Substitutions in a nanobody designed against a putative pterin-4-alpha-carbinolamine dehydratase

The target was a putative bacterial pterin-4-alpha-carbinolamine dehydratase. The site was a largely helical surface, formed by a stretch near the N-terminus, part of a central helix and the C-terminal helix. The binder was a 125-residue nanobody, numbered here sequentially along its chain. All structures and binding effects described are model predictions, not experimental findings.

Target sequence: MNRLSPDEITLHMEQIHGWTRQGEALCKTYKLSGFPAAIAFVTQIGFLAEAAGHHPDIDIRYNKVTLTLTTHDAGGLTMKDFALAAAADEAMG

Starting nanobody sequence: QVQLQESGGGLVQPGGSLRLSCAASGFSISLYDMGWFRQAPGKEREFVAASIEALNITNYADSVKGRFTISTDNAKNTVYLQMNSLNSGDTAVYYCAATLSLSLTLRRPEDFSYWGQGTQVTVSS

Backbone model:
Amino acid sequence: MNRLSPDEITLHMEQIHGWTRQGEALCKTYKLSGFPAAIAFVTQIGFLAEAAGHHPDIDIRYNKVTLTLTTHDAGGLTMKDFALAAAADEAMG
Amino acid sequence: QVQLQESGGGLVQPGGSLRLSCAASGFSISLYDMGWFRQAPGKEREFVAASIEALNITNYADSVKGRFTISTDNAKNTVYLQMNSLNSGDTAVYYCAATLSLSLTLRRPEDFSYWGQGTQVTVSS
């Protein structure tokens, strides 16, 4: 999996919404209606991540879920990070 | 300039196999989601297969599941459709399509931004 160039990152940032770039990672915090909804969302992300073979860092604070995506083996962002970010947005509906 | 060029169509007997190719230029297929559609005479363009390679997700129309396989060769910037166990219902013009949209449900023609010219597949007895 190839590390994306700055131009490629710019292009794909337009395909995801509310994500911020923090160093070599993408980060977004979702606010859910309550803790059960947060757990359900995280469960859905878990299935997508396992199928993709690519896993975000997941932080759950009551009804807030923060996802952090990077490709450690590439030393930066790859298409897996952007595709999973977009899948998370779609899961939120 | 983004271009998609299909090849590999032709006449084939029922039960036969055919491999379609779609050569892309002007962009890297590794940065896009790719799909195949087909259109039989007098019918609307219908979904065949799509690949979200970054997530290891492939989607197939029910009518082709188990018989068709979508794949990519990034080195050749080419997308393939392997078609096995062909029948008369598979006769159509097959189109390659591409999009930057990272949707999990890439099944509709309007989800795709770029299209090839198509290649004819004819299954005849």

In the starting design, L31 in the nanobody's CDR1 loop lay against target E8, H12 and M79. In CDR2, A54 met target M79, and L55 met A52, A83 and L84. In CDR3, L100 rested on target L11, H12 and Q15, L102 on F82 and A86, and L104 on A87 and E90. Both S103 and the L104 backbone formed hydrogen bonds to target E90. Each candidate was built from the best design so far, called the template, and compared with it. All substitutions were in the nanobody.

If tested, S103G in CDR3 would be expected to come out about level with the template. The serine had formed a hydrogen bond to target E90, whereas glycine only grazed A86 and E90. That bond appeared dispensable, perhaps because water can readily satisfy a surface glutamate. The template was unchanged.

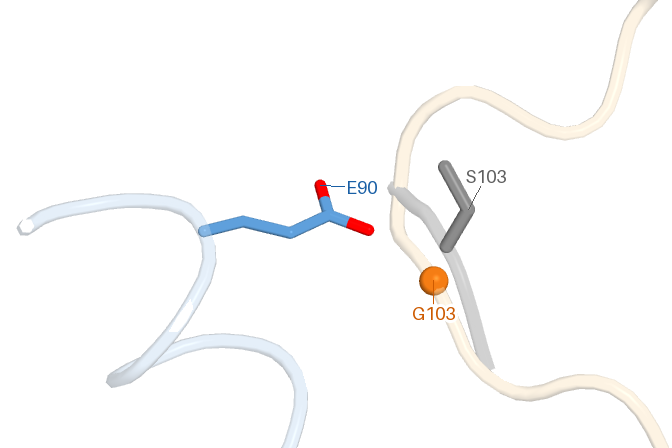
S103G beside target E90, with the old side chain in gray, the new one in orange and target residues in blue. Here and below, any dashes link polar atoms that lie close in one sampled model; the discussion ignores those that don't recur across predictions.

L31I in CDR1 with L102Y in CDR3 yielded a binder predicted to grip the target less firmly than the template. The leucines had covered target E8, H12 and M79, and F82 and A86, respectively, but the candidate could not be placed reliably. Isoleucine branches closer to the backbone, and tyrosine adds a large ring and a hydroxyl. Either might have disturbed the fit, and the pair was dropped.

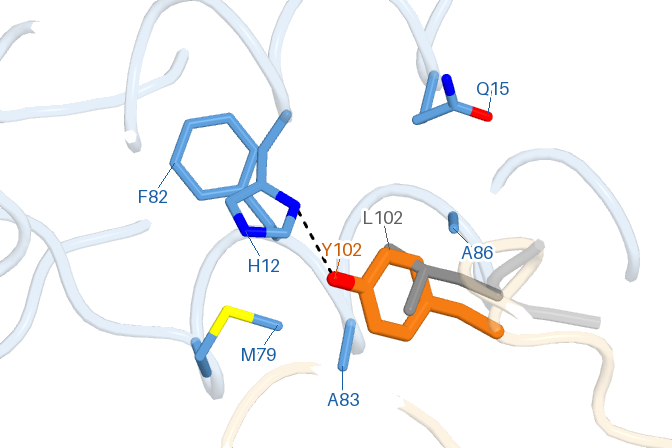
L102Y among target H12, Q15, M79, F82, A83 and A86.

As a result of A54L and N56S in CDR2, predicted affinity was lost. A54 had touched target M79, while N56 had no stable partner. No dependable binding arrangement emerged. Leucine may have been too bulky for the space that alanine occupied, although the serine could also have contributed. Neither was retained.

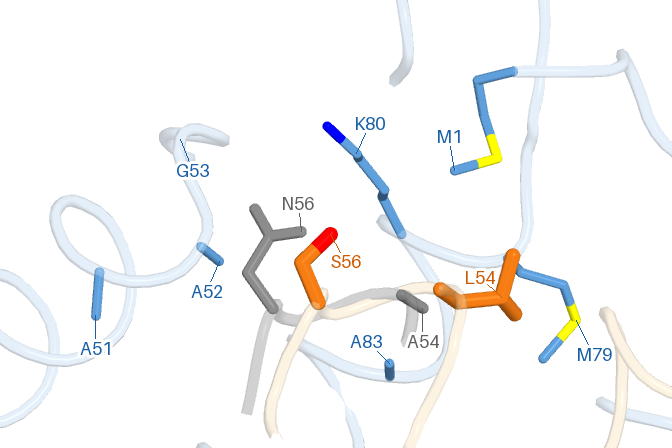
A54L and N56S laid onto the template's pose, near target A51, A52, M79, K80 and A83.

By the model's reckoning, the candidate carrying L100V and L102Q in CDR3 was a weaker binder than the template. L100 had lain against target L11, H12 and Q15, and L102 against F82 and A86. The new contacts were uncertain. Valine shortened one hydrophobic side chain and glutamine made the other polar, so poorer nonpolar packing was a plausible cause, though their effects could not be separated. The template stood.

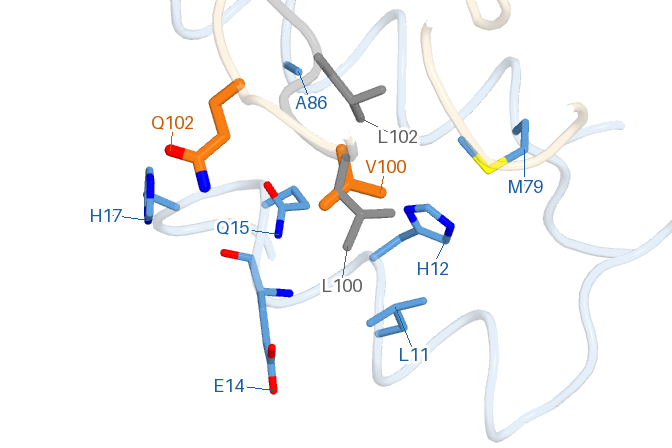
L100V and L102Q laid onto the template's pose, near target L11, H12, Q15, M79 and A86.

For L31I with L100P, the prediction was essentially no change from the template. I31 kept the leucine's contacts with target E8, H12 and M79 and added a backbone hydrogen bond to H12. P100 held on to target L11 but gave up H12 and Q15, while nanobody Y32 also came to rest on L11. These gains and losses may have cancelled. The pair was not adopted, but its tolerance of I31 cast suspicion on the tyrosine in the earlier L31I and L102Y candidate.

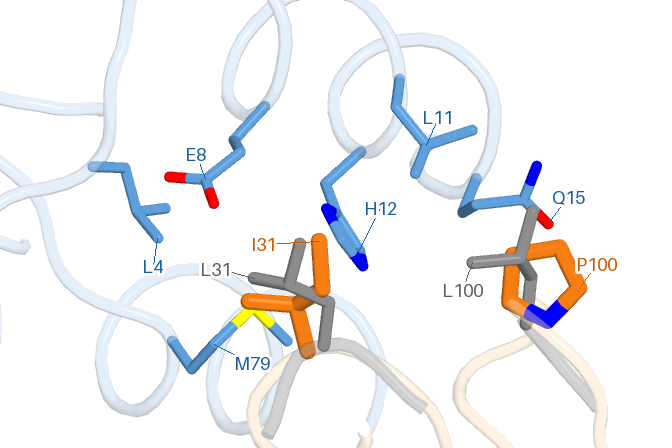
L31I and L100P with target L4, E8, L11, H12, Q15 and M79.

In a test, L31Q with S103G would be expected to finish far ahead of the template. Both positions nevertheless lost contact. Q31 only brushed target N2, E8 and M79, where leucine had sat against E8, H12 and M79, and G103 again gave up the hydrogen bond to E90. Elsewhere, nanobody A54 reached target K80, N56 formed a hydrogen bond to the backbone of target A51, and the L100 backbone formed one to Q15. Nanobody L55 left target A52.

The benefit may therefore have come from a resettling of the loops, with a polar glutamine comfortable at a less buried position. Because S103G alone had been neutral, L31Q was the likelier driver, but it was not tried alone and may have depended on the glycine. Both substitutions entered the template.

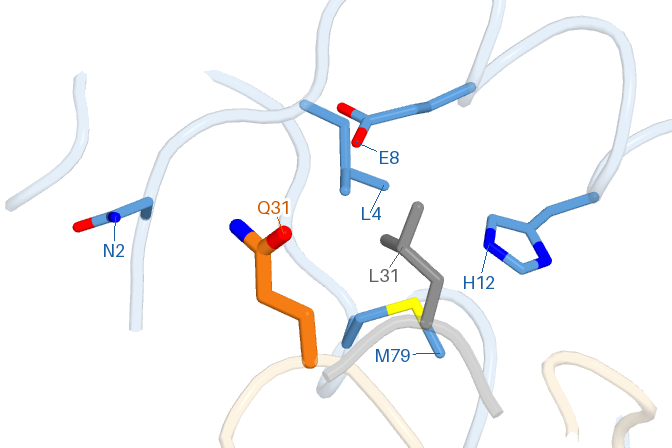
L31Q near target N2, L4, E8, H12 and M79.

N56F in CDR2 with L104F in CDR3 gave a binder modelled to hold the target far less firmly than the template. N56 had supplied the hydrogen bond to the target A51 backbone, and L104 had rested on A87 and E90 while bonding to E90 through its own backbone. The complex could no longer be modelled with confidence. A phenylalanine side chain cannot replace the asparagine's hydrogen bond, and a rigid ring may have fitted poorly at position 104. The loss could not be assigned to either one, and both were discarded.

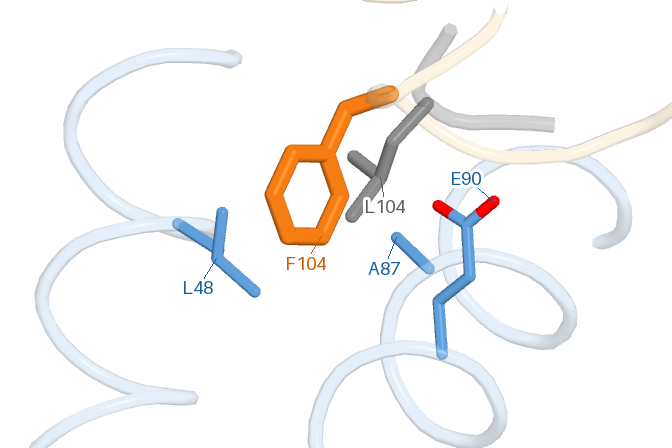
L104F beside target L48, A87 and E90.

With L55I in CDR2 and L102F in CDR3, computed affinity fell sharply. In the template, L55 lay on target A83 and L84, while L102 lay on Q15, F82 and A86 and made a backbone hydrogen bond to Q15. The candidate found no reliable position on the target. Both replacements were hydrophobic, suggesting that side-chain shape mattered at one or both sites. The pair was not kept.

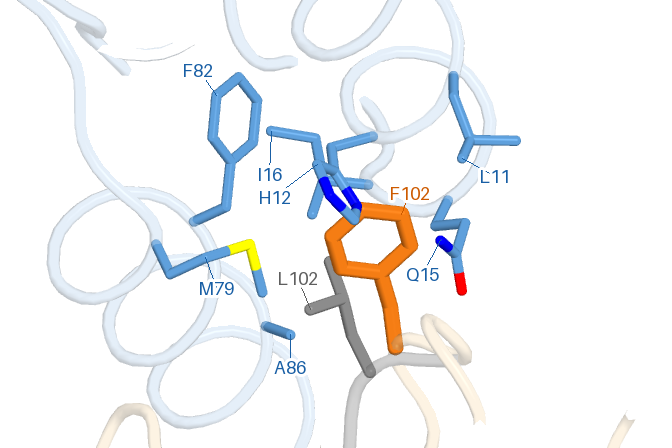
L102F laid onto the template's pose, among target L11, H12, Q15, I16, M79, F82 and A86.

The model judged the S101R candidate, altered in CDR3, a stronger binder than the template. Serine and arginine each made only glancing contact with target Q15, so the contacts did not explain the gain. Longer-range attraction to acidic target residues or an effect on loop conformation was possible, but neither was established. R101 was carried forward.

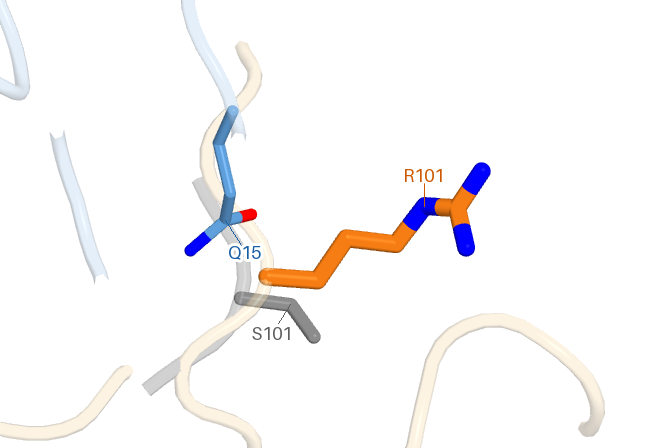
S101R next to target Q15.

L55R in CDR2 registered as a large predicted regression from the template. The leucine had covered target A83 and L84, and with arginine no trustworthy complex was obtained. These nonpolar target side chains offer nothing to compensate a buried charge, which probably made the long, cationic residue a poor match. L55 was retained.

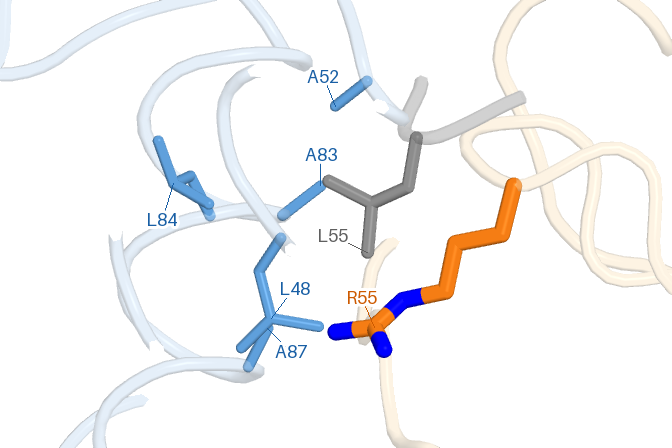
L55R with target L48, A52, A83, L84 and A87.

Put to the test, R101P in CDR3 would be expected to fall far behind the template. Arginine had scarcely met target Q15, yet the proline candidate had no well-defined placement. Proline restricts backbone angles and removes the amide hydrogen. It may thus have distorted the loop between nanobody L100 and L102, whose backbones both bonded to target Q15. R101 stayed.

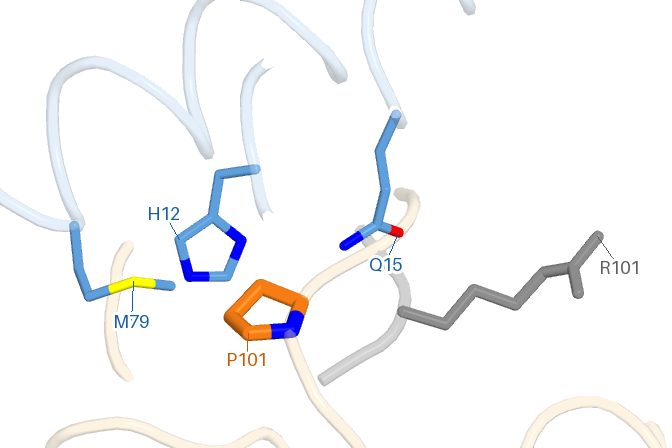
R101P laid onto the template's pose, near target H12, Q15 and M79.

L102Y, this time alone, produced a binder predicted to grip far less firmly than the template. Leucine had fitted against target Q15, F82 and A86, with its backbone bonded to Q15, whereas the tyrosine's contacts could not be determined reliably. This isolated an aromatic residue at position 102 as harmful, consistent with the earlier pairs containing tyrosine or phenylalanine. The space between the two target helices probably suited a compact aliphatic group better than a ring. The substitution was rejected.

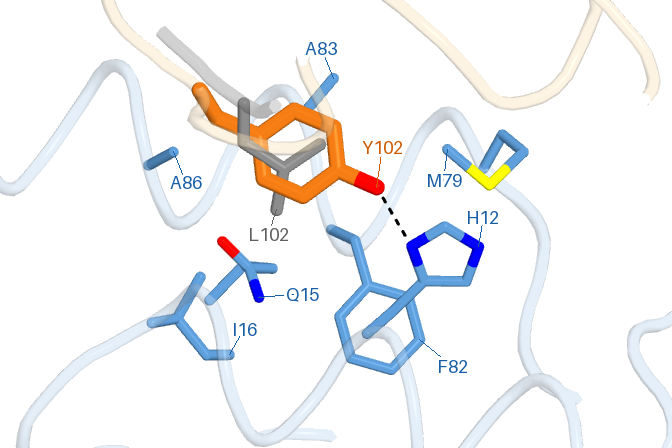
L102Y among target H12, Q15, I16, M79, F82, A83 and A86.

L55I on its own led to a loss of predicted affinity. Leucine had touched target A83 and L84, while isoleucine touched A52 and A83. With size and hydrophobicity unchanged, the branch nearer the backbone apparently drew the side chain away from L84, and A52 did not make up for it. The loss was milder than when L102F had accompanied it in an earlier template, suggesting that the phenylalanine had added to the damage. Leucine was kept.

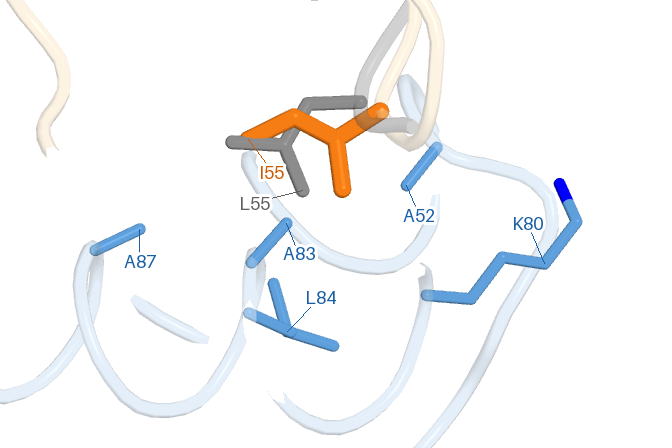
L55I with target A52, K80, A83, L84 and A87.

According to the model, T105P in CDR3 made a much weaker binder than the template. T105 had formed a hydrogen bond to target E90, and the proline candidate could not be positioned with any certainty. Proline has neither a hydroxyl nor an amide hydrogen to donate, and it also constrains the loop beside nanobody L104. Since another bond to E90 had proved dispensable at position 103, the backbone constraint may have mattered as much as the lost bond. T105 remained.

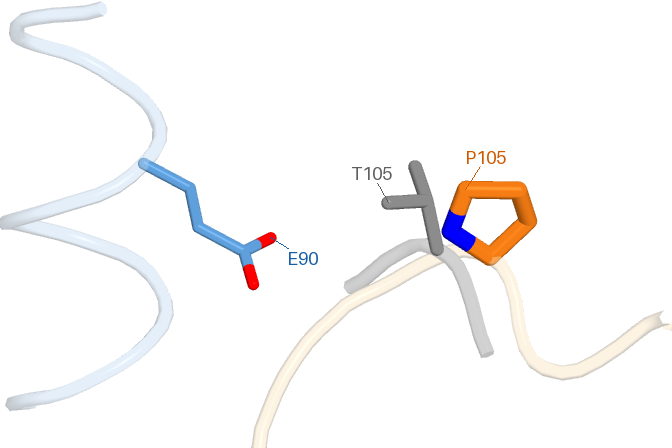
T105P beside target E90.

The computed result for L55V with L102T was a steep regression from the template. The leucines had covered target A83 and L84, and Q15, F82 and A86, respectively, and no convincing complex was found without them. Both replacements are shorter and branch next to the backbone, and threonine is also polar. They probably left these surfaces poorly covered, although their separate shares were unknown. Neither was adopted.

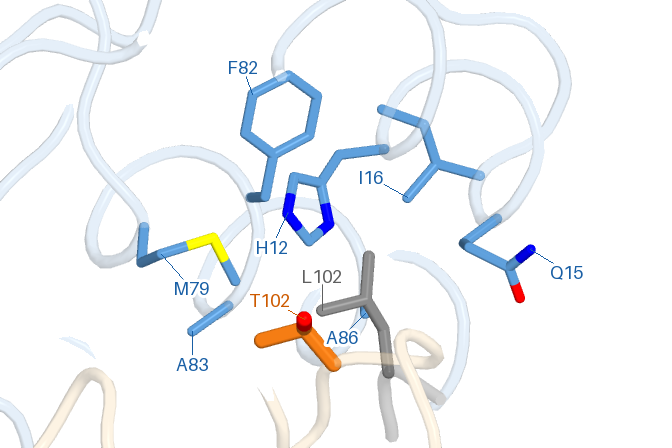
L102T among target H12, Q15, I16, M79, F82, A83 and A86.

Were L100G tested, it would be expected to trail the template. This CDR3 glycine preserved the backbone hydrogen bond to target Q15 but lost the leucine's contacts with L11 and H12. The backbone bond alone was evidently insufficient, and greater loop flexibility may have added to the cost. Proline, tolerated earlier alongside L31I, had still reached target L11, which suggested that some nonpolar cover there was useful. The template kept L100.

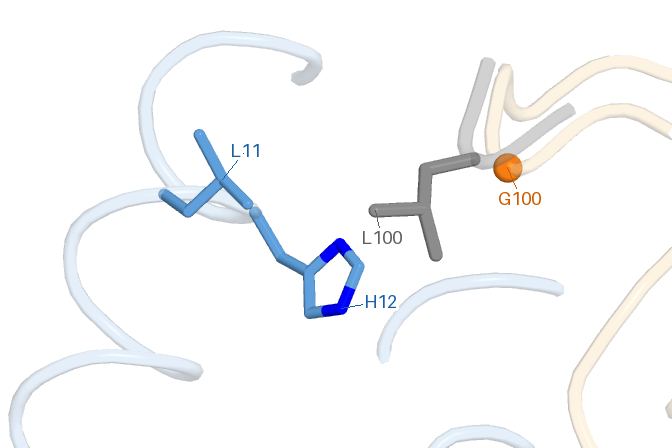
L100G next to target L11 and H12.

L104M in CDR3 yielded a binder computed to grip the target more firmly than the template. Methionine retained the contacts with target A87 and E90 and the backbone hydrogen bond to E90, and additionally reached L48. Nanobody L102 also gained contact with target H12. The longer, unbranched and flexible side chain probably extended the hydrophobic contact without crowding the helix. M104 was adopted.

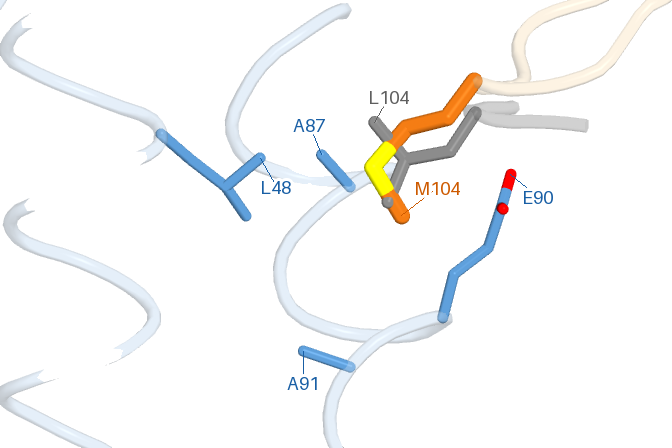
L104M with target L48, A87, E90 and A91.

The best design overall carried L31Q, S101R, S103G and L104M. It was predicted to bind far better than the starting nanobody, with moderate confidence in the modelled interface.

Final nanobody sequence: QVQLQESGGGLVQPGGSLRLSCAASGFSISQYDMGWFRQAPGKEREFVAASIEALNITNYADSVKGRFTISTDNAKNTVYLQMNSLNSGDTAVYYCAATLRLGMTLRRPEDFSYWGQGTQVTVSS

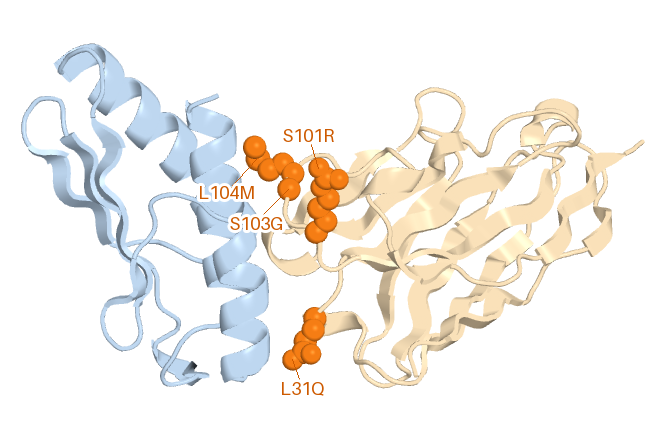
The final complex, with the target in pale blue, the nanobody in pale orange and the side chains that differ from the start as orange spheres.

Taken together, the predictions favored an interface carried by aliphatic side chains of particular shapes in CDR2 and CDR3. They favored leucine at nanobody position 55 against target A83 and L84, a nonpolar residue such as leucine at 100 against L11 and H12, and leucine at 102 against H12, Q15, F82 and A86. At 104 they preferred methionine, which reached target L48 as well as A87 and E90. Nanobody A54 against target M79 and K80, and N56 bonded to the A51 backbone, completed the CDR2 side, though neither was varied alone. Backbone hydrogen bonds from nanobody 100 and 102 to target Q15, and from 104 to E90, accompanied the packing. At the margins, the predictions favored arginine at 101 and glutamine at 31 in combination with glycine at 103, although none made substantial contact.

The predictions disfavored arginine or isoleucine at nanobody position 55, tyrosine at 102, glycine at 100, and proline at 101 or 105. Valine at 55 or 100, leucine at 54, serine at 56, phenylalanine at 56, 102 or 104, and glutamine or threonine at 102 appeared only in pairs predicted to bind more weakly, so the case against each was less direct.